Client: My target is a DUF167 domain-containing protein from Ferroplasma sp., with this sequence: MANYINVHVHRGKSGISPGKEWYDVYTMEPFENNRANRDIINQLSKYFNIDYRSIEIARGPTSRKKVIKIND

The starting binder is a nanobody: QVQLQESGGGLVQPGGSLRLSCAASGSVSIHAIMGWYRQTPGNQRELVATINNLGITKYADSLKGRFTISRENAENTVYLQMNSLKPEDTAIYYCKYRQPLPFNSEATYWGQGTQVTVSS

Modelled complex:
């Protein structure tokens, strides 16, 4: 079964601010070479206590507003 | 502050079942990760199972299939169903409540523990 969450990416000190409809995820990593996306996935992995390989960007890989698929 | 109330422990014969519960109250969060750990004398607490706010579970490998963690929707209560109990499952079982906080910080709360004894 898979879960989908909405993420809004911001520039800033690493961290996640949870909300009802989406999560605000902060990263200082550049948006080039998939670095921001890797950091976002790593942060979500720690936040939800899940393996990073269970997390993928389903929509918006180059957008600040993303849909994240979490496989279980 | 969060308070945890554990229940459901006790004495059971090998092969039996028990259901532990842990109710969280106070300043609880819908984002909390809850779980169960257990401890025998002279050893560190070891993971039994966790469940996050999305319902995704994690188990210690040796316990998978015999133990099931579940969480009441809209309630801050988790359960541990323990089946096919063995003497080696004898331990104090602790509820853990972990609340993620902004800037990668967190608050952690532990229950007082409930004894599970598997013996004939």
């Amino acid at each position: 079964m898979a879960n989908y969450i909405n993420v809004h990416v911001h520039r800033g000190k690493s961290g996640i601010s949870p909300g009802k409809e989406w999560y605000d995820v902060y990263t200082m990593e550049p948006f080039e070479n998939n670095r921001a996306n890797r950091d976002i996935i790593n942060q979500l992995s720690k936040y939800f206590n899940i393996d990073y390989r269970s997390i993928e960007i389903a929509r918006g890989p180059t957008s600040r507003k993303k849909v994240i698929k979490i496989n279980d | 502050q969060v308070q945890l109330q554990e229940s459901g422990g006790g004495l059971v014969q090998p092969g039996g079942s028990l259901r532990l519960s842990c109710a969280a109250s106070g300043s609880v969060s819908i984002h909390a990760i809850m779980g169960w750990y257990r401890q025998t004398p002279g050893n560190q607490r070891e993971l039994v199972a966790t469940i996050n706010n999305l319902g995704i579970t994690k188990y210690a490998d040796s316990l998978k299939g015999r133990f099931t963690i579940s969480r009441e929707n809209a309630e801050n209560t988790v359960y541990l169903q323990m089946n096919s109990l063995k003497p080696e499952d004898t331990a104090i079982y602790y509820c853990k409540y972990r609340q993620p906080l902004p800037f990668n910080s967190e608050a952690t709360y532990w229950g007082q523990g409930t004894q599970v004894t598997v013996s004939s």

How does it sit?

Consultant: All the structures and binding outcomes I describe are computational predictions, not measurements. Numbering runs sequentially along each chain, without an antibody scheme.

The binder's CDR2 loop lies across target strands and loops: Leu54 packs against target Asn3, Ile5 and Phe48, and Ile56 against target Ile50 and Asp72. Binder Thr50 and Lys58 hydrogen-bond to target Asn49, Asn52 to the target's Phe48 backbone, and Asn53 to target Tyr23. In CDR1, His31 rests on target Pro18 and Ile33 on target Phe48. CDR3 meets a target helix, Arg98 bonding to its Lys46 backbone and Pro100 resting on its Tyr47.

Client: What about Ile56→Trp/Asn104→Val in the binder?

Consultant: Ile56 covers target Ile50 and Asp72, while Asn104, in CDR3, grazes target Ser14, Gly15, Ile16 and Gln43. This variant is far less likely to bind, by the model, and has no reliable pose. Tryptophan may fit poorly, but either substitution could be responsible.

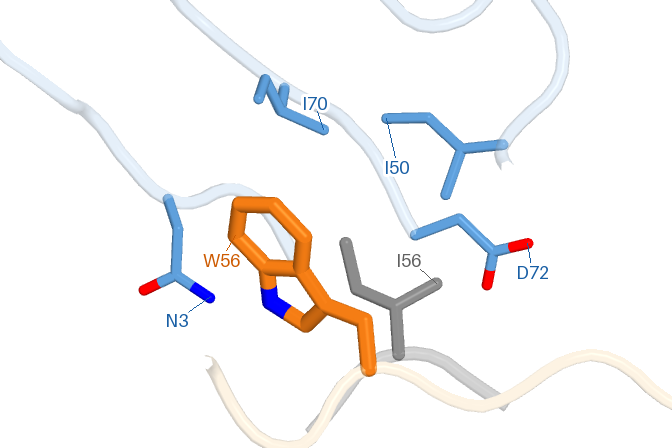
Ile56→Trp near target Asn3, Ile50, Ile70 and Asp72, with the old side chain gray, the new orange and the target blue. These views use one predicted model apiece and draw its polar contacts as dashes; a bond that most other predictions lack is treated as absent in the text.

Client: And Ile33→Pro/Ile56→Val?

Consultant: These isoleucines meet target Phe48 and Ile50/Asp72, respectively. The pair comes out far behind in the prediction, with its placement uncertain. Proline may distort CDR1, and valine offers less packing surface.

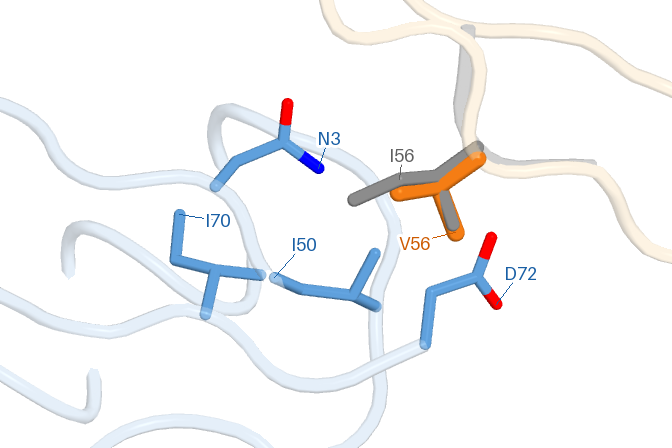
Ile56→Val, overlaid on the earlier pose, near target Ile50 and Asp72.

Client: Ile33→Lys/Phe103→Asn?

Consultant: Ile33 leans on target Phe48; Phe103, in CDR3, only brushes target Ser14. The calculation strongly disfavors this, and no dependable pose emerges. Losing two hydrophobic side chains plausibly weakens packing.

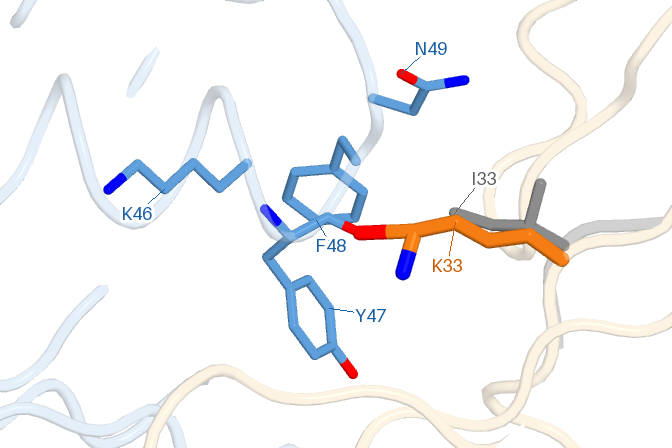
Ile33→Lys near target Tyr47, Phe48 and Asn49.

Client: Ile56→Tyr/Thr57→Leu?

Consultant: Beside Ile56's contact with target Ile50 and Asp72, Thr57 skims that same aspartate. The change is expected to hurt, and the docking is unresolved. Isoleucine's particular shape may matter.

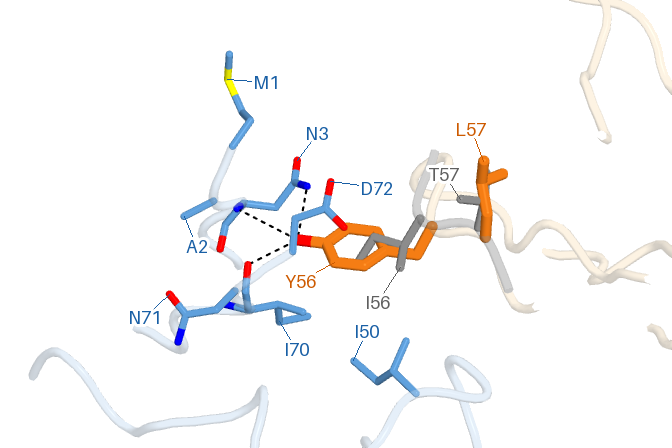
Ile56→Tyr/Thr57→Leu near target Asn3, Ile50 and Asp72.

Client: Gly55→Arg/Ser105→Gly?

Consultant: Gly55, in CDR2, hardly reaches target Asp72, and Ser105, in CDR3, has no lasting contact. This variant is much more likely to bind, by the model, and becomes the incumbent. Neither new residue holds the target, but binder Phe103 gains a backbone-to-backbone hydrogen bond with target Ile16, another bond to Ser17 and packing on Tyr26. Glycine may let CDR3 settle against the strand, though Arg55 could contribute too.

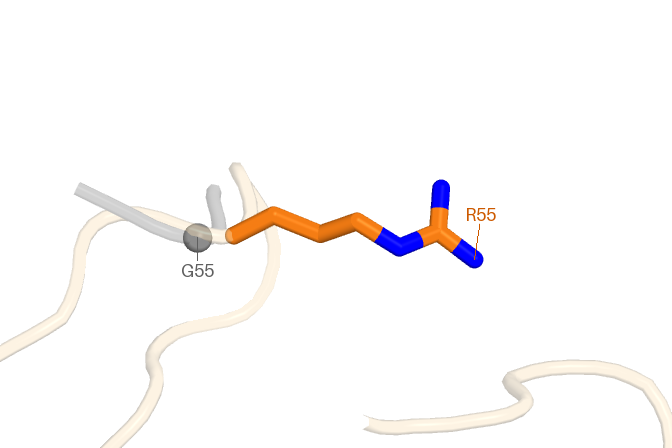
Gly55→Arg, with no target residue close enough to draw.

Client: Leu54→Trp/Pro100→Gln?

Consultant: Leu54 sits against target Asn3, Ile5 and Phe48, and Pro100 against target Tyr47. The variant falls far behind the incumbent in the prediction, without a trustworthy pose. Both original side chains probably suit these largely nonpolar surfaces better.

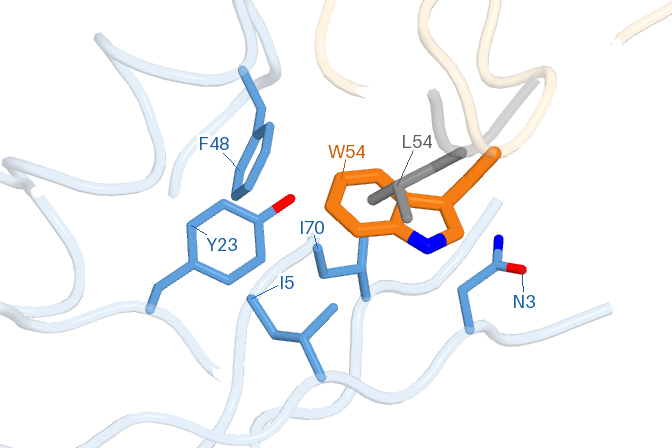
Leu54→Trp near target Asn3, Ile5 and Phe48.

Client: Thr57→Ala/Lys58→Ser?

Consultant: Thr57 now has no stable contact; neighboring Lys58 packs on target Asn49 and bonds to its backbone. The calculation favors the pair, which joins the incumbent. Ala57 stays clear and Ser58 only grazes target Asn49. The contacts don't explain the gain, but the lysine's bond appears dispensable.

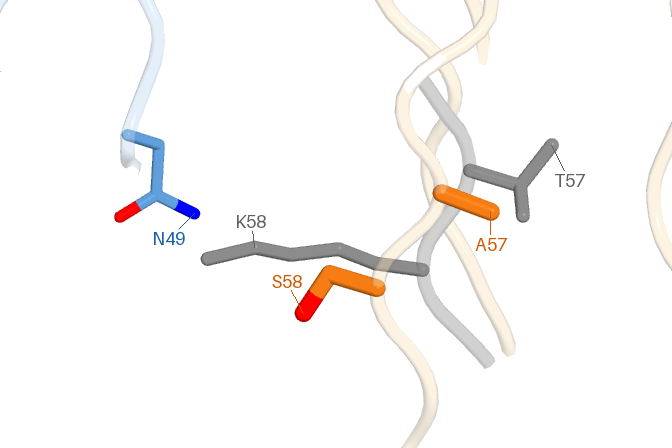
Thr57→Ala/Lys58→Ser near target Asn49.

Client: Asn53→Phe/Ile56→Tyr?

Consultant: Asn53 hydrogen-bonds to target Tyr23, and Ile56 still covers target Ile50 and Asp72. This is expected to hurt badly, and the model cannot place it with confidence. Two added rings may crowd CDR2.

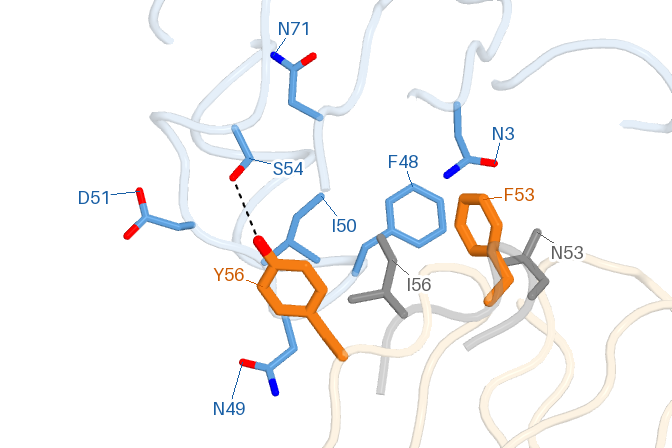
Asn53→Phe/Ile56→Tyr near target Phe48, Asn49 and Ile50.

Client: His31→Gln/Asn53→Phe?

Consultant: Both residues bond to target Tyr23. His31 also packs on that ring and target Pro18, and bonds to the target's Gly19 backbone. The variant is strongly disfavored by the calculation, its pose undetermined. Phenylalanine's bulk or the missing histidine could explain it.

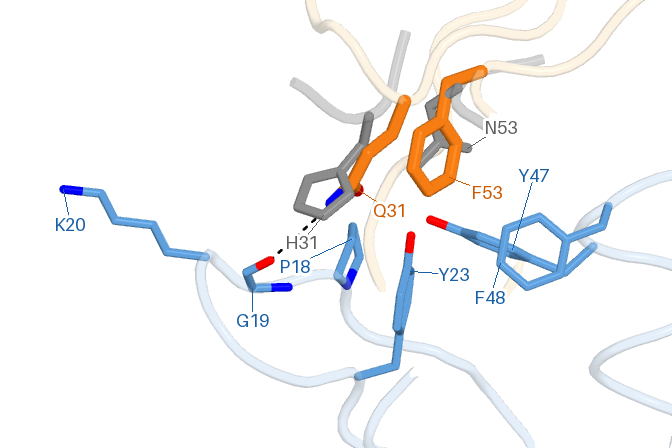
His31→Gln/Asn53→Phe near target Pro18, Gly19 and Tyr23.

Client: Asn52→Ser/Leu54→Arg?

Consultant: Asn52 bonds to the target's Phe48 backbone, and Leu54 nestles against target Asn3, Ile5 and Phe48. Binding is far less likely, by the model. Ser52 merely packs on target Phe48, and Arg54 bonds to the target's Tyr4 backbone. The binder shifts, and its His31 leaves target Tyr23. A new polar bond apparently cannot make up for the lost fit around target Phe48.

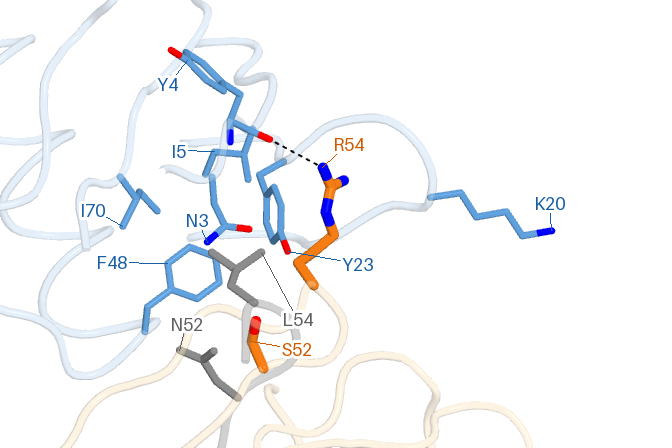
Asn52→Ser/Leu54→Arg near target Tyr4, Ile5 and Phe48.

Client: Arg55→Met/Asn104→Arg?

Consultant: Arg55 has no persistent partner; Asn104 now packs on target Gly15 and bonds to the target's Ile16 backbone. The pair comes out behind in the prediction. Met55 stays free, while Arg104 bonds to the target's Lys13 backbone and packs on its Gly15 and Tyr26, in a shifted pose. Compact asparagine may suit this strand edge better, though the substitutions aren't separated.

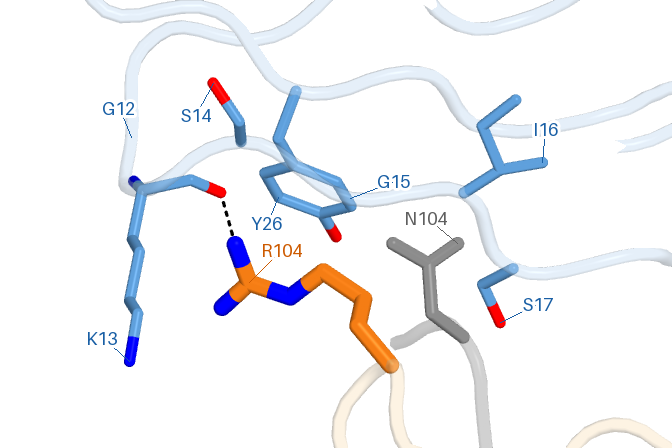
Asn104→Arg near target Lys13, Gly15, Ile16 and Tyr26.

Client: Leu54→Gln/Pro100→Ile?

Consultant: Leu54 contacts target Asn3, Ile5 and Phe48; Pro100 contacts target Tyr47. The calculation heavily disfavors this and settles on no clear pose. Glutamine puts an amide on a greasy patch, and losing proline may loosen CDR3.

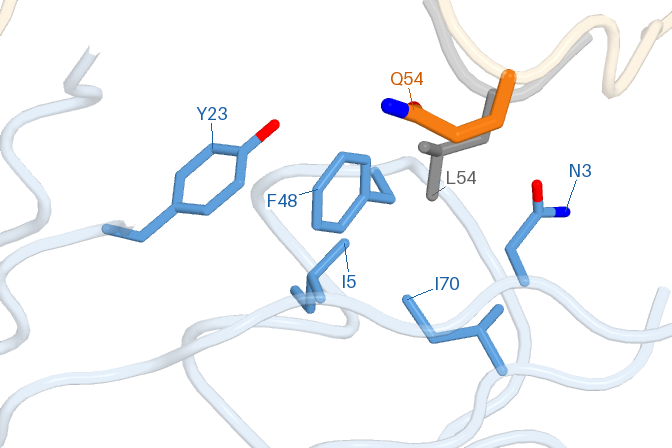
Leu54→Gln, overlaid on the earlier pose, near target Ile5 and Phe48.

Client: Asn53→Ala/Thr108→Ile?

Consultant: Asn53 bonds to target Tyr23, while Thr108, in CDR3, makes no regular contact. The variant comes out ahead in the prediction and is the new incumbent. Neither replacement engages the target, but the pose moves: binder His31 releases target Gly19 and Tyr23, Ile33 gains packing on target Phe48 and Asn49, and Asn52 on target Phe48. That packing may help, yet a similar shift accompanies Arg55→Met/Asn104→Arg, so it cannot be the whole explanation.

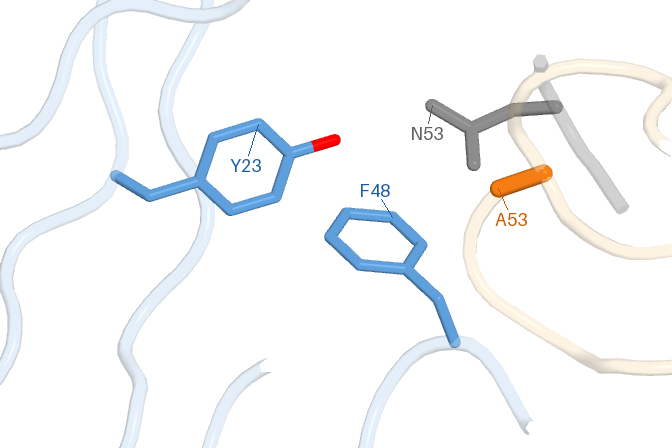
Asn53→Ala near target Tyr23 and Phe48.

Client: Arg98→Asp/Pro100→Ile?

Consultant: These hold the target helix, at its Lys46 backbone and Tyr47 ring. The change is expected to hurt greatly, leaving no credible pose. Aspartate cannot donate a side-chain hydrogen bond to a backbone carbonyl as arginine can, which may be part of the cost.

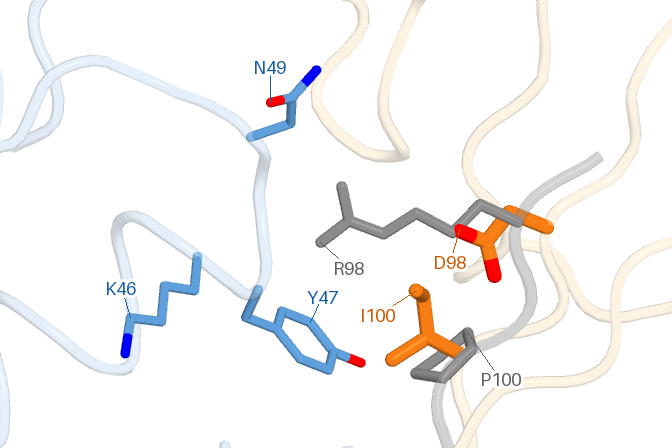
Arg98→Asp/Pro100→Ile near target Lys46 and Tyr47.

Client: His31→Thr/Leu54→Pro?

Consultant: His31 now rests only on target Pro18, and Leu54 keeps target Asn3, Ile5 and Phe48. This lands far behind in the prediction, with no firm placement. Proline lacks leucine's reach and may bend CDR2.

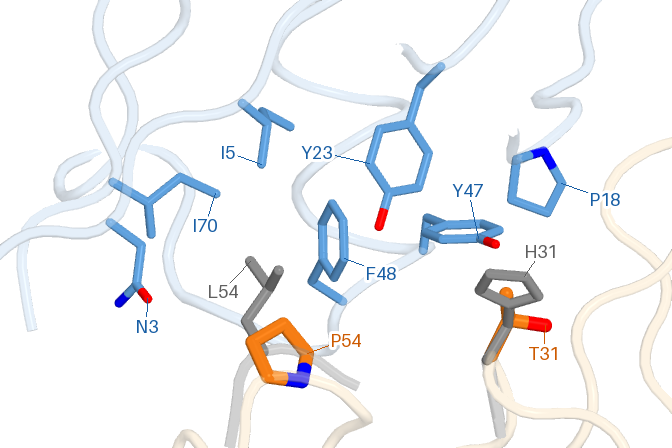
His31→Thr/Leu54→Pro, overlaid on the earlier pose, near target Ile5, Pro18 and Phe48.

Client: Thr50→Lys/Pro100→Ile?

Consultant: Thr50 now just brushes target Asn49; Pro100 lies on target Tyr47. The variant is much less likely to bind, by the model, and its orientation is unclear. The recurring Pro100→Ile is a suspect, though it never appears alone.

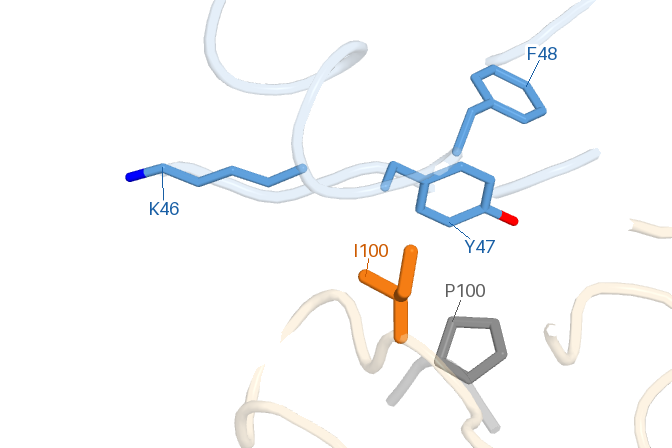
Pro100→Ile, overlaid on the earlier pose, near target Lys46, Tyr47 and Phe48.

Client: Ile56→Phe/Pro100→Arg?

Consultant: Ile56 meets target Ile50 and Asp72, and Pro100 target Tyr47. The calculation strongly disfavors the pair. Phe56 keeps those partners and adds target Ile70, while Arg100 packs on target Tyr47 and bonds to its backbone. But the pose shifts: binder His31 regains target Tyr23, and Ile33 and Asn52 lose their packing on target Phe48. The larger residues may pry that patch apart.

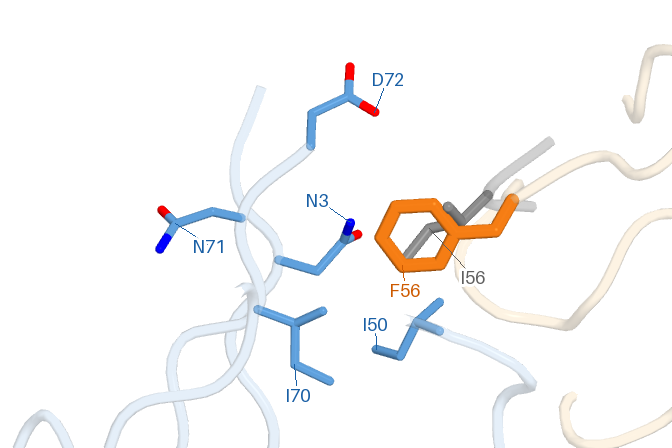
Ile56→Phe near target Ile50, Ile70 and Asp72.

Client: Which design is best overall?

Consultant: The one carrying Asn53→Ala/Gly55→Arg/Thr57→Ala/Lys58→Ser/Ser105→Gly/Thr108→Ile. It comes out far ahead of the start in the prediction, with a confidently modelled interface: QVQLQESGGGLVQPGGSLRLSCAASGSVSIHAIMGWYRQTPGNQRELVATINALRIASYADSLKGRFTISRENAENTVYLQMNSLKPEDTAIYYCKYRQPLPFNGEAIYWGQGTQVTVSS

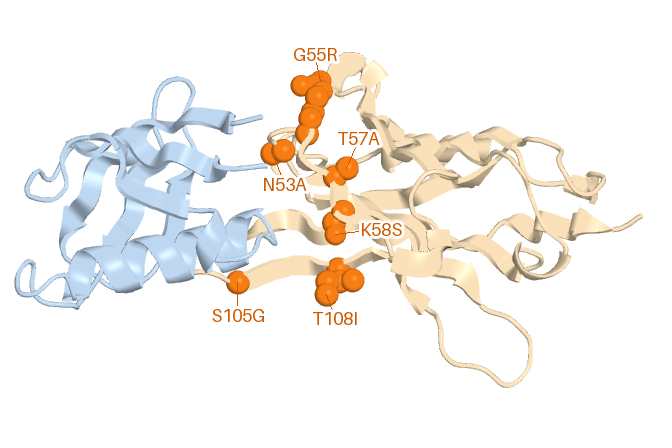
The final complex, target pale blue and binder pale orange, with side chains that differ from the start as orange spheres.

Client: So what does this target want?

Consultant: The predictions favor compact hydrophobic side chains on its nonpolar patches: binder Ile33 and Leu54 around target Phe48, Ile56 on target Ile50, and Pro100 on target Tyr47. They favor keeping Asn52 and Arg98 as hydrogen-bond partners for the target backbone at Phe48 and Lys46. At the rim, binder His31 rests on target Pro18, Phe103 on target Lys13, and Asn104 packs on target Gly15 and bonds to target Gln43.

The gains come from peripheral changes, including small residues at binder positions 53, 57, 58 and 105. The predictions argue against a ring at 53, and against replacing 33, 54, 56 or 100, especially with aromatic or charged residues. Because the substitutions come in pairs, each single-position preference remains an inference.